# Changes to a minibinder against a CxxC motif-containing protein

The target is a CxxC motif-containing protein from Eubacteriales.

Target sequence: MVKKEYICIVCPNSCRLEVTDDHGRLTVEGAGCKLGVAHGEKEYKSPERMLTTTVNIEGGTHRRLPVISDRELPRDKMEDCLKVLYSRTLKAPVACGQVIEQNICGTGVDIVASRSMKERG

Starting minibinder sequence: GDDEDEVMVAINEVGGKYKLVIDDDEVEVPSEEALVALLRRRLSSKLRRALAAALAENDGNFDNFLFIARR

Modelled complex:
């Protein structure tokens, strides 16, 4: 028996629905509205995951630059990696794919720009 | 300029809490319920619908989620 909890972000009521999969039959329990949230209930042992976020940047067309890791990193390094990235201020211009942080937190993983950003004229 | 056209929302789950960046604002919230309440306060109904659609494609998972959309 599998259960999934969902919280709606469109509806002002923030209804919580519980979807139960039993023998391939889905049942929905809860109030008010449909929604879909899968928790990190599948966070096991040493799950690895991609890191994607934004980093502060000066002189660009936007104040934040989207970045992504070039491969999955250990979940237990995520907080440290985010602290490093959020303490940075980059300088425009930046090319998509440009390495923003090499070997972040000793993981062997690089963080790269996932979008180019032009210098603001 | 161009920066007025887009909103960027980055969400990362860390230790059972959620670190959220909306444009320039960093916020940490203690639960998924608090995260949803924050998003409803900060985003227009248009953006919330777009975010909900993007989230559904990500299996409803806030753990590592980046949303960029025109305002």
């Amino acid at each position: 028996m599998v259960k999934k909890e969902y919280i709606c972000i469109v509806c002002p009521n923030s209804c919580r629905l519980e979807v139960t999969d039993d023998h391939g039959r889905l049942t929905v329990e809860g109030a008010g509205c449909k929604l879909g949230v899968a928790h990190g209930e599948k966070e096991y042992k040493s799950p690895e995951r991609m890191l994607t976020t934004t980093v502060n940047i000066e002189g660009g067309t936007h104040r934040r630059l989207p970045v992504i890791s070039d491969r999955e990193l250990p979940r237990d390094k995520m907080e440290d990696c985010l602290k490093v990235l959020y303490s940075r201020t980059l300088k425009a211009p930046v090319a998509c794919g440009q390495v923003i942080e090499q070997n972040i937190c000793g993981t062997g993983v690089d963080i790269v720009a996932s979008r180019s950003m032009k210098e603001r004229g | 300029g161009d920066d007025e056209d887009e909103v960027m929302v980055a969400i990362n789950e860390v230790g059972g809490k959620y670190k959220l960046v909306i444009d320039d604002d960093e916020v940490e919230v203690p639960s998924e319920e608090a995260l949803v309440a924050l998003l409803r306060r900060r985003l227009s109904s248009k953006l919330r619908r777009a975010l909900a659609a993007a989230l559904a494609e990500n299996d409803g998972n806030f753990d590592n989620f980046l949303f960029i959309a025109r305002r």

All structures and binding effects described here are computed predictions, not measurements.

## The binder's first helix and other peripheral positions

The change R40V is made to the binder, and the predicted outcome is a decline in binding. Arg40, in the binder's first helix, has no persistent contact with the target in the starting design, yet with valine there the complex cannot be modelled reliably. No lost contact explains this, although a β-branched valine may suit the helix less well than arginine. The starting design remains the running best.

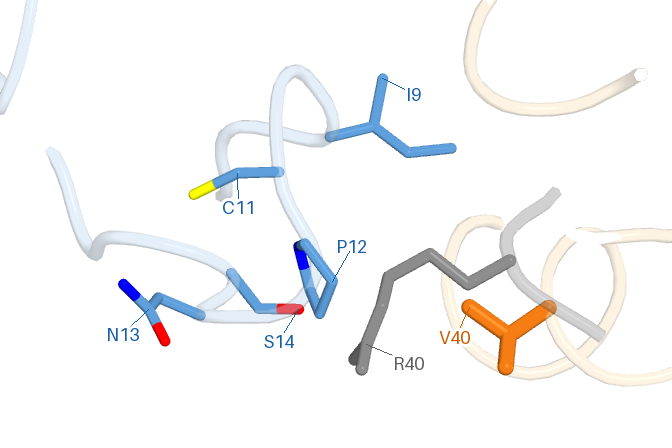
R40V near target Cys11, Pro12 and Ser14, with the old side chain in gray, the new one in orange and the target's residues in blue. Dashes in these pictures mark polar contacts in a single prediction; some don't hold up in repeat predictions, and the text doesn't count them.

Consider D59W. Relative to the running best, predicted affinity is lowered. The binder's loop residue Asp59 makes no lasting contact, and tryptophan only grazes target Ala38, His39 and Lys42. Elsewhere, binder Asn12 gains a hydrogen bond to target Arg49 and binder Glu32 engages target Tyr6 and Ile7, while binder Asp3 leaves target Thr61. The large ring may stay too exposed to repay the loss of a charge that complements the nearby lysine.

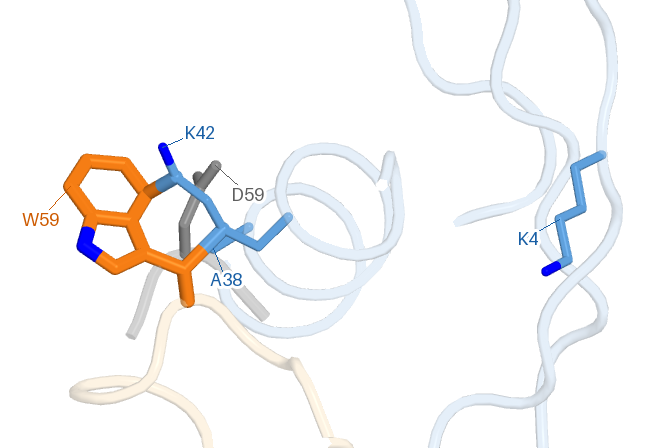
D59W beside target Lys4, Ala38 and Lys42.

E6D+A10K+E32I+R48E is worth a look because it is predicted to impair binding severely. In the binder's first strand, Glu6 hydrogen-bonds to target His62 and forms a salt bridge with target Arg115, and Ala10 rests against target Thr53. The binder's helical residues Glu32 and Arg48 make little or no contact. The mutant has no dependable placement on the target. Aspartate may be too short to keep the bridge, or lysine too large for the alanine's space, but no single change can be blamed.

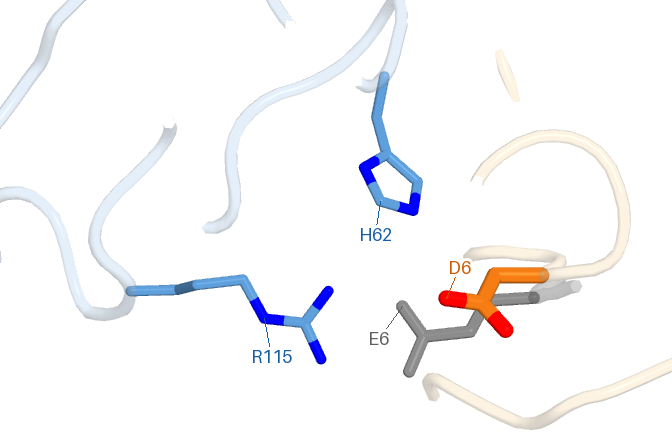
E6D beside target His62 and Arg115, with the mutant laid onto the earlier design's pose.

Predicted affinity for the V36F+N61D mutant stays about the same. Neither position, one in the binder's first helix and the other in a loop, holds a steady contact before or after. Binder Asp63 gains a salt bridge with target Arg75, and binder Asn64 gains contact with target Thr52, without a net benefit. The starting design is kept.

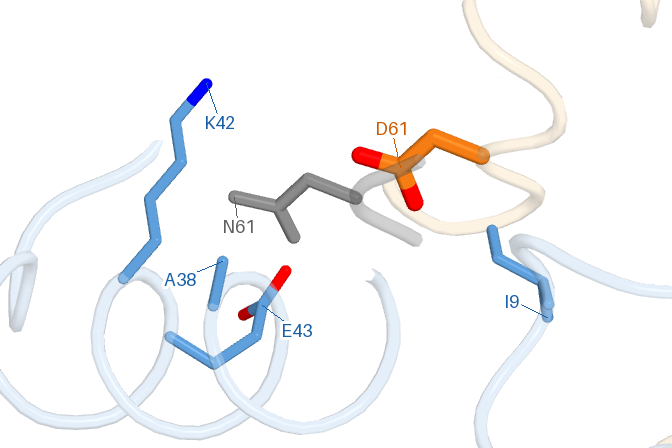
N61D with target Ile9, Ala38, Lys42 and Glu43.

## The binder's strands

For the I68W mutant, the predicted strength of binding grows. Ile68, in the binder's fourth strand, lies against target Pro66, and tryptophan keeps that contact while reaching target Arg115. An aromatic ring can cover both a proline and the flat face of an arginine. The binder also shifts: its Asn12 gains hydrogen bonds to target Thr53 and Tyr86, and its Val14 meets target Leu82, while contacts with target Thr61 and His62 are lost. The gain may owe as much to this repositioning as to the ring itself. The mutant becomes the running best.

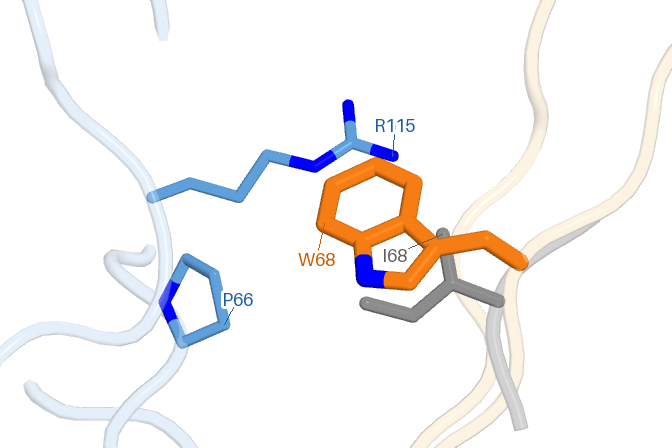
I68W against target Pro66 and Arg115.

The G15D+E26F mutant is assessed next, and its predicted binding is stronger than that of the running best. In a binder loop, Asp15 keeps the backbone hydrogen bond that glycine makes to target Glu79 and adds a salt bridge with target Lys83, though it also brings a like charge close to Glu79. In the binder's third strand, Phe26 trades the glutamate's salt bridge with target Arg64 for packing against both Arg64 and target Tyr86. Binder Val14 and Leu66 lose some packing. Either change could account for the gain, and both are carried forward.

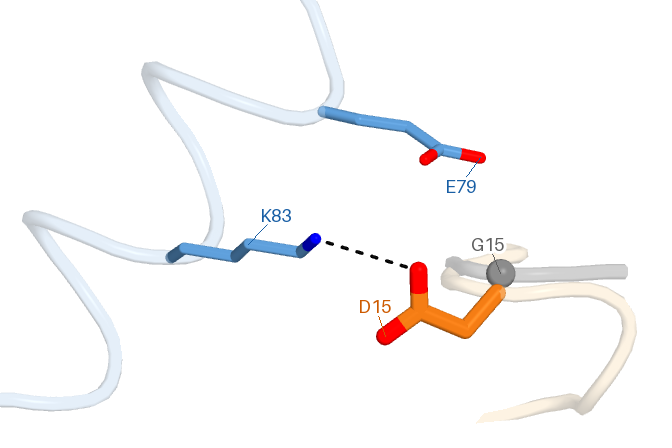
G15D beside target Glu79 and Lys83.

The change L66T is introduced, and the predicted outcome is a steep decline. Leu66, in the binder's fourth strand, sits against target Thr52 and Pro66. Threonine still touches Thr52 and even hydrogen-bonds to it, but no longer reaches the proline. Binder Val14 also loses target Lys83, and binder Phe26 loses target Tyr86. Nonpolar reach appears to matter more here than an added hydrogen bond.

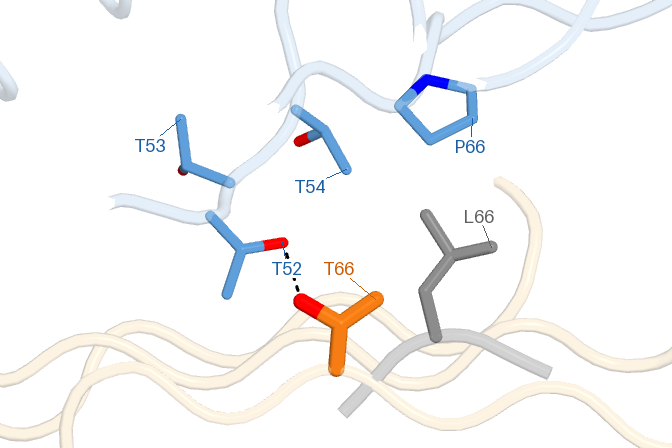
L66T among target Thr52, Thr53, Thr54 and Pro66.

With M8R, predicted affinity falls far below that of the running best. Met8, in the binder's first strand, nestles against target Thr54 and Pro66, whereas the arginine mutant yields no trustworthy model of the complex. A plausible reason is that this patch suits a flexible, nonpolar side chain, and that a positive charge is costly to bury so near target Arg64.

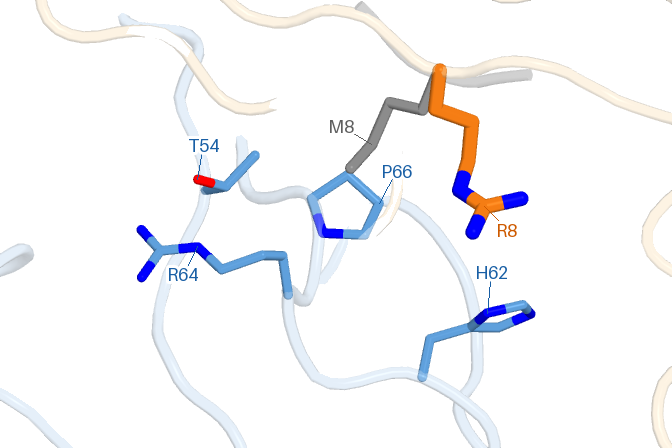
M8R near target Thr54, His62, Arg64 and Pro66, with the mutant laid onto the earlier design's pose.

F65G merits attention because it is predicted to weaken binding greatly. Phe65, in the binder's fourth strand, only brushes target Thr52, yet the glycine mutant cannot be placed with confidence. So slight a contact does not explain the loss. Glycine is a poor strand former, and removing the ring may destabilize the part of the binder that presents Asn64 and Leu66.

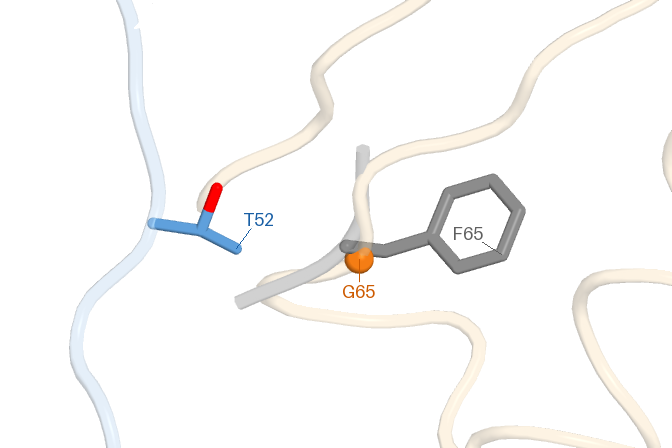
F65G near target Thr52, with the mutant laid onto the earlier design's pose.

Predicted affinity for the V21T mutant goes up. Val21, in the binder's second strand, lies against target Thr54 and Arg64. Threonine has nearly the same shape and keeps both contacts, while its hydroxyl adds a hydrogen bond to Thr54. Binder Leu66 also regains its packing on target Thr53. Unlike L66T, this change supplies a polar partner without giving up packing, which probably explains its benefit. The mutant is the new running best.

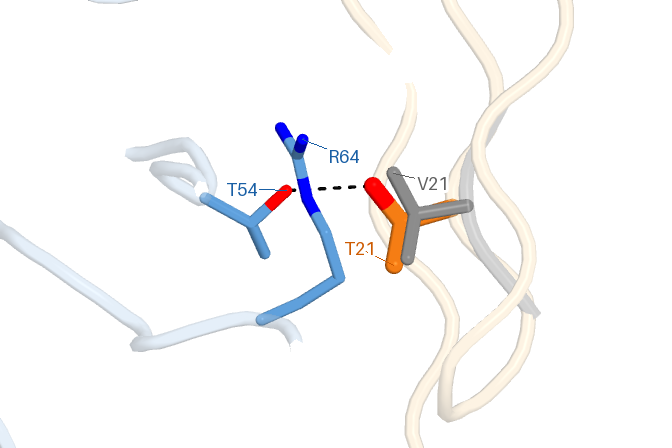
V21T beside target Thr54 and Arg64, with the old binder laid onto the new pose.

## The fourth strand, the loops and the amino terminus

For the K19Y+I22F+N64D+W68I mutant, the predicted strength of binding shrinks sharply. In the binder's second strand, position 19 moves from target Tyr86 to Glu79 and Leu82, while position 22 stays out of contact. Binder Asn64 hydrogen-bonds to the backbone of target Met50 and Thr52. Aspartate, whose side chain cannot donate a hydrogen bond, loses the link to Met50, although it holds Thr52 and touches target Leu51. Binder Ile68 scarcely reaches target Pro66 and Arg115.

The binder shifts and regains target His62, but its Asn12 loses the bonds to target Thr53 and Tyr86, and its Val14 leaves target Leu82. This largely undoes the rearrangement seen with I68W, though the changes cannot be judged separately.

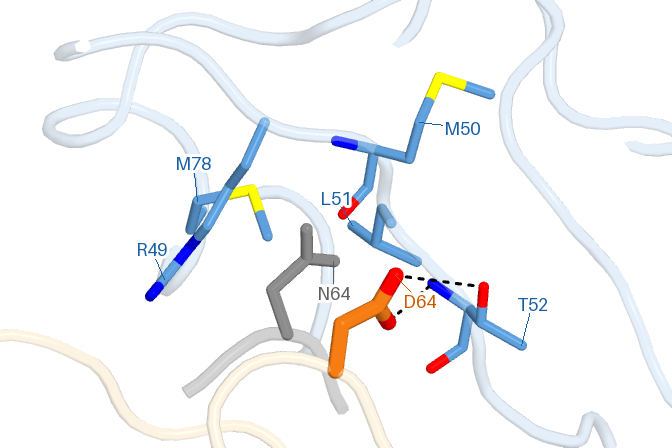
N64D with target Arg49, Met50, Leu51, Thr52 and Met78.

Binding of the D59G+N61D+F62K+W68I mutant is predicted to be far weaker than that of the running best. By this stage the binder's loop engages the target: Asp59 forms salt bridges with target Lys42 and Arg49, Asn61 touches target Glu43, and Phe62 lies on target Ile9. All these contacts vanish, and binder Ile68 again only skims target Pro66 and Arg115. The pose shifts, with the same losses at binder Asn12 and Val14. That shared pattern casts suspicion on W68I, but the disengaged loop is also a credible cause.

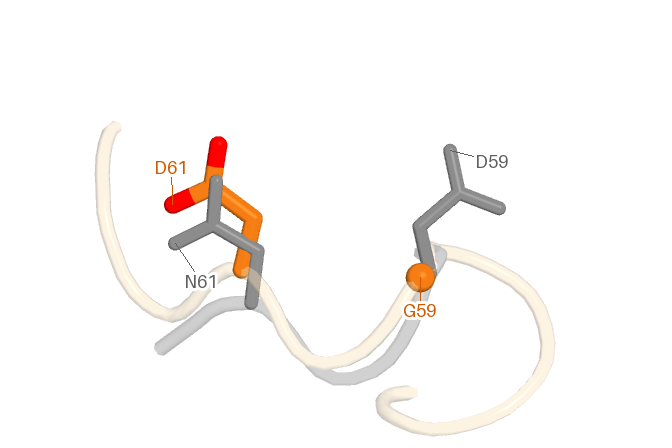
D59G and N61D, with the old binder laid onto the new pose and no target residue close enough to be drawn.

The changes D2L+E13K+V14L+W68V are made together, and the predicted outcome is an improvement. At the binder's amino terminus, Leu2 packs against target His62 where aspartate had no regular partner, and the backbone of Gly1 gains hydrogen bonds to target Arg115 and Ser116. In the binder's first strand, Leu14 spans target Glu79, Lys83 and Tyr86, whereas valine touches Leu82 and Lys83. Lys13, like the glutamate it replaces, makes only marginal contact with target Glu79 and Leu82.

Binder Val68 gives up the tryptophan's packing and merely grazes target Arg115. A large ring is therefore not indispensable, perhaps because the amino terminus now holds the same region. No change can be credited alone, and all four pass into the running best.

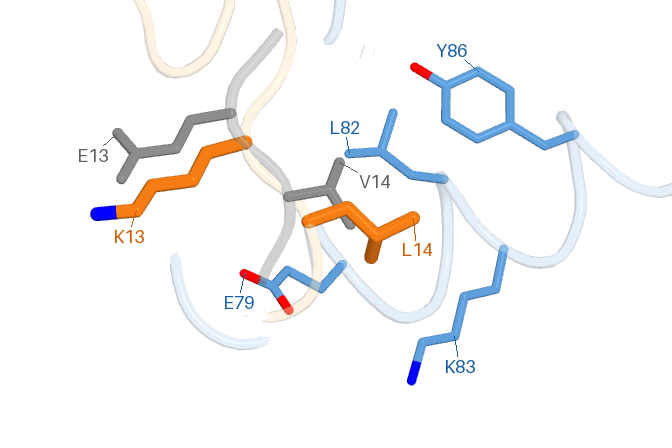
V14L and E13K beside target Glu79, Leu82, Lys83 and Tyr86.

## The second helix and the surface around target Tyr86

Consider S45P. Predicted affinity is neither clearly raised nor lowered. Position 45, in the binder's second helix, has no sustained contact with the target as either serine or proline. Proline often disrupts helices but seems tolerated here. The running best is unchanged.

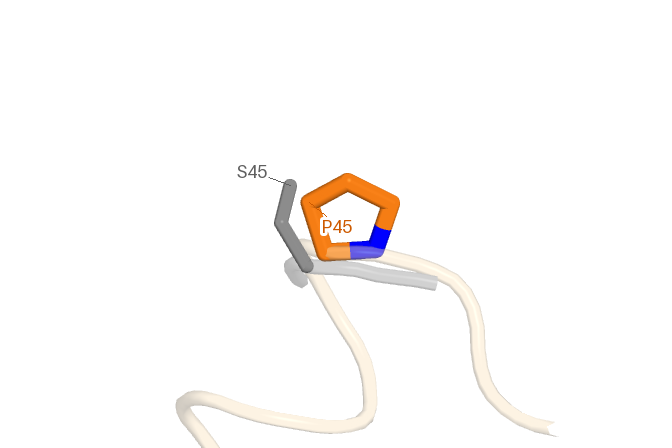
S45P, with the old binder laid onto the new pose and no target residue close enough to be drawn.

K19Y, now on its own, is worth a look because it hardly moves predicted binding. Lysine and tyrosine at this binder position both lie against target Tyr86, and binder Leu14 picks up contact with target Leu82. The lysine's hydrocarbon stem apparently serves as well as a ring. This hints that K19Y was not the main liability in the earlier combination, although the background differs. Lysine is retained.

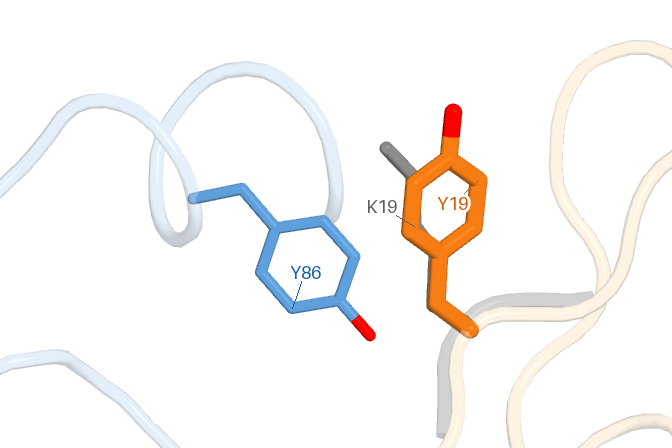
K19Y beside target Tyr86, with the old binder laid onto the new pose.

Predicted affinity for the F26I mutant goes down steeply. Binder Phe26 spans target Arg64 and Tyr86, whereas isoleucine touches only Arg64. Binder Leu14 also loses Tyr86, and new packing by binder Leu2 on target Arg115 and by binder Asn12 on Tyr86 does not compensate. Nonpolar character alone seems insufficient, and the ring's breadth probably lets it cover both target side chains.

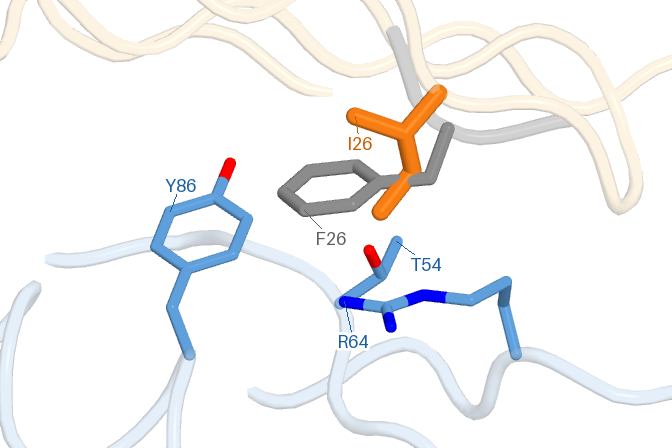
F26I among target Thr54, Arg64 and Tyr86.

## The interface as a whole

The best design overall is the one reached with D2L+E13K+V14L+W68V. It differs from the start by D2L+E13K+V14L+G15D+V21T+E26F+I68V, has a confidently modelled interface and is predicted to bind far better.

Final sequence: GLDEDEVMVAINKLDGKYKLTIDDDFVEVPSEEALVALLRRRLSSKLRRALAAALAENDGNFDNFLFVARR

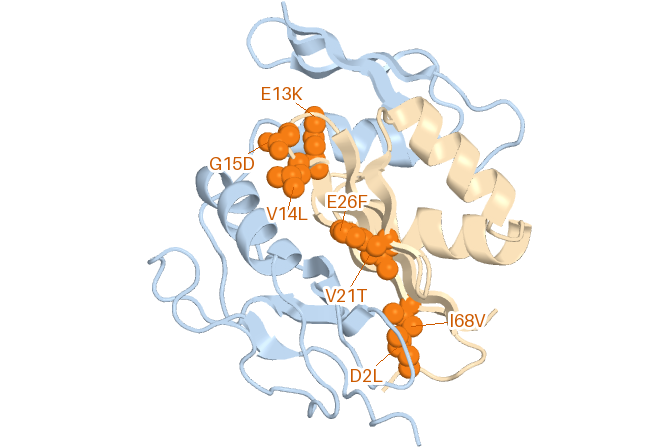
The final complex, with the target in pale blue, the binder in pale orange and the side chains that differ from the start as orange spheres.

The predictions favor a binder whose strands cover the target surface formed by Thr52, Thr53, Thr54, Arg64, Pro66 and Tyr86. On the binder, this calls for long nonpolar side chains at positions 8 and 66, an aromatic ring at 26, and a threonine at 21 that both packs and hydrogen-bonds. Binder Asn12 and Asn64 add hydrogen bonds to the target's backbone, and Asn12 also bonds to target Thr53 and Tyr86.

Around this center, the favored design sets Leu14 and Asp15 against the target helix bearing Lys83, Leu2 against target His62, and Glu6 against target Arg115, although none of these is tested alone. Its first helix also engages the target, with binder Glu33 bridging to target Arg16 and binder Arg40 hydrogen-bonding to target Cys11 and Ser14. Binder positions 19 and 45 tolerate the replacements tried, and the value of bulk at 68 seems to depend on its surroundings.

The predictions argue against a positive charge at binder position 8, a short polar residue at 66, isoleucine in place of the ring at 26, and tryptophan at 59. They also favor keeping binder Arg40 and Phe65, whose replacement is costly even when they show little direct contact with the target.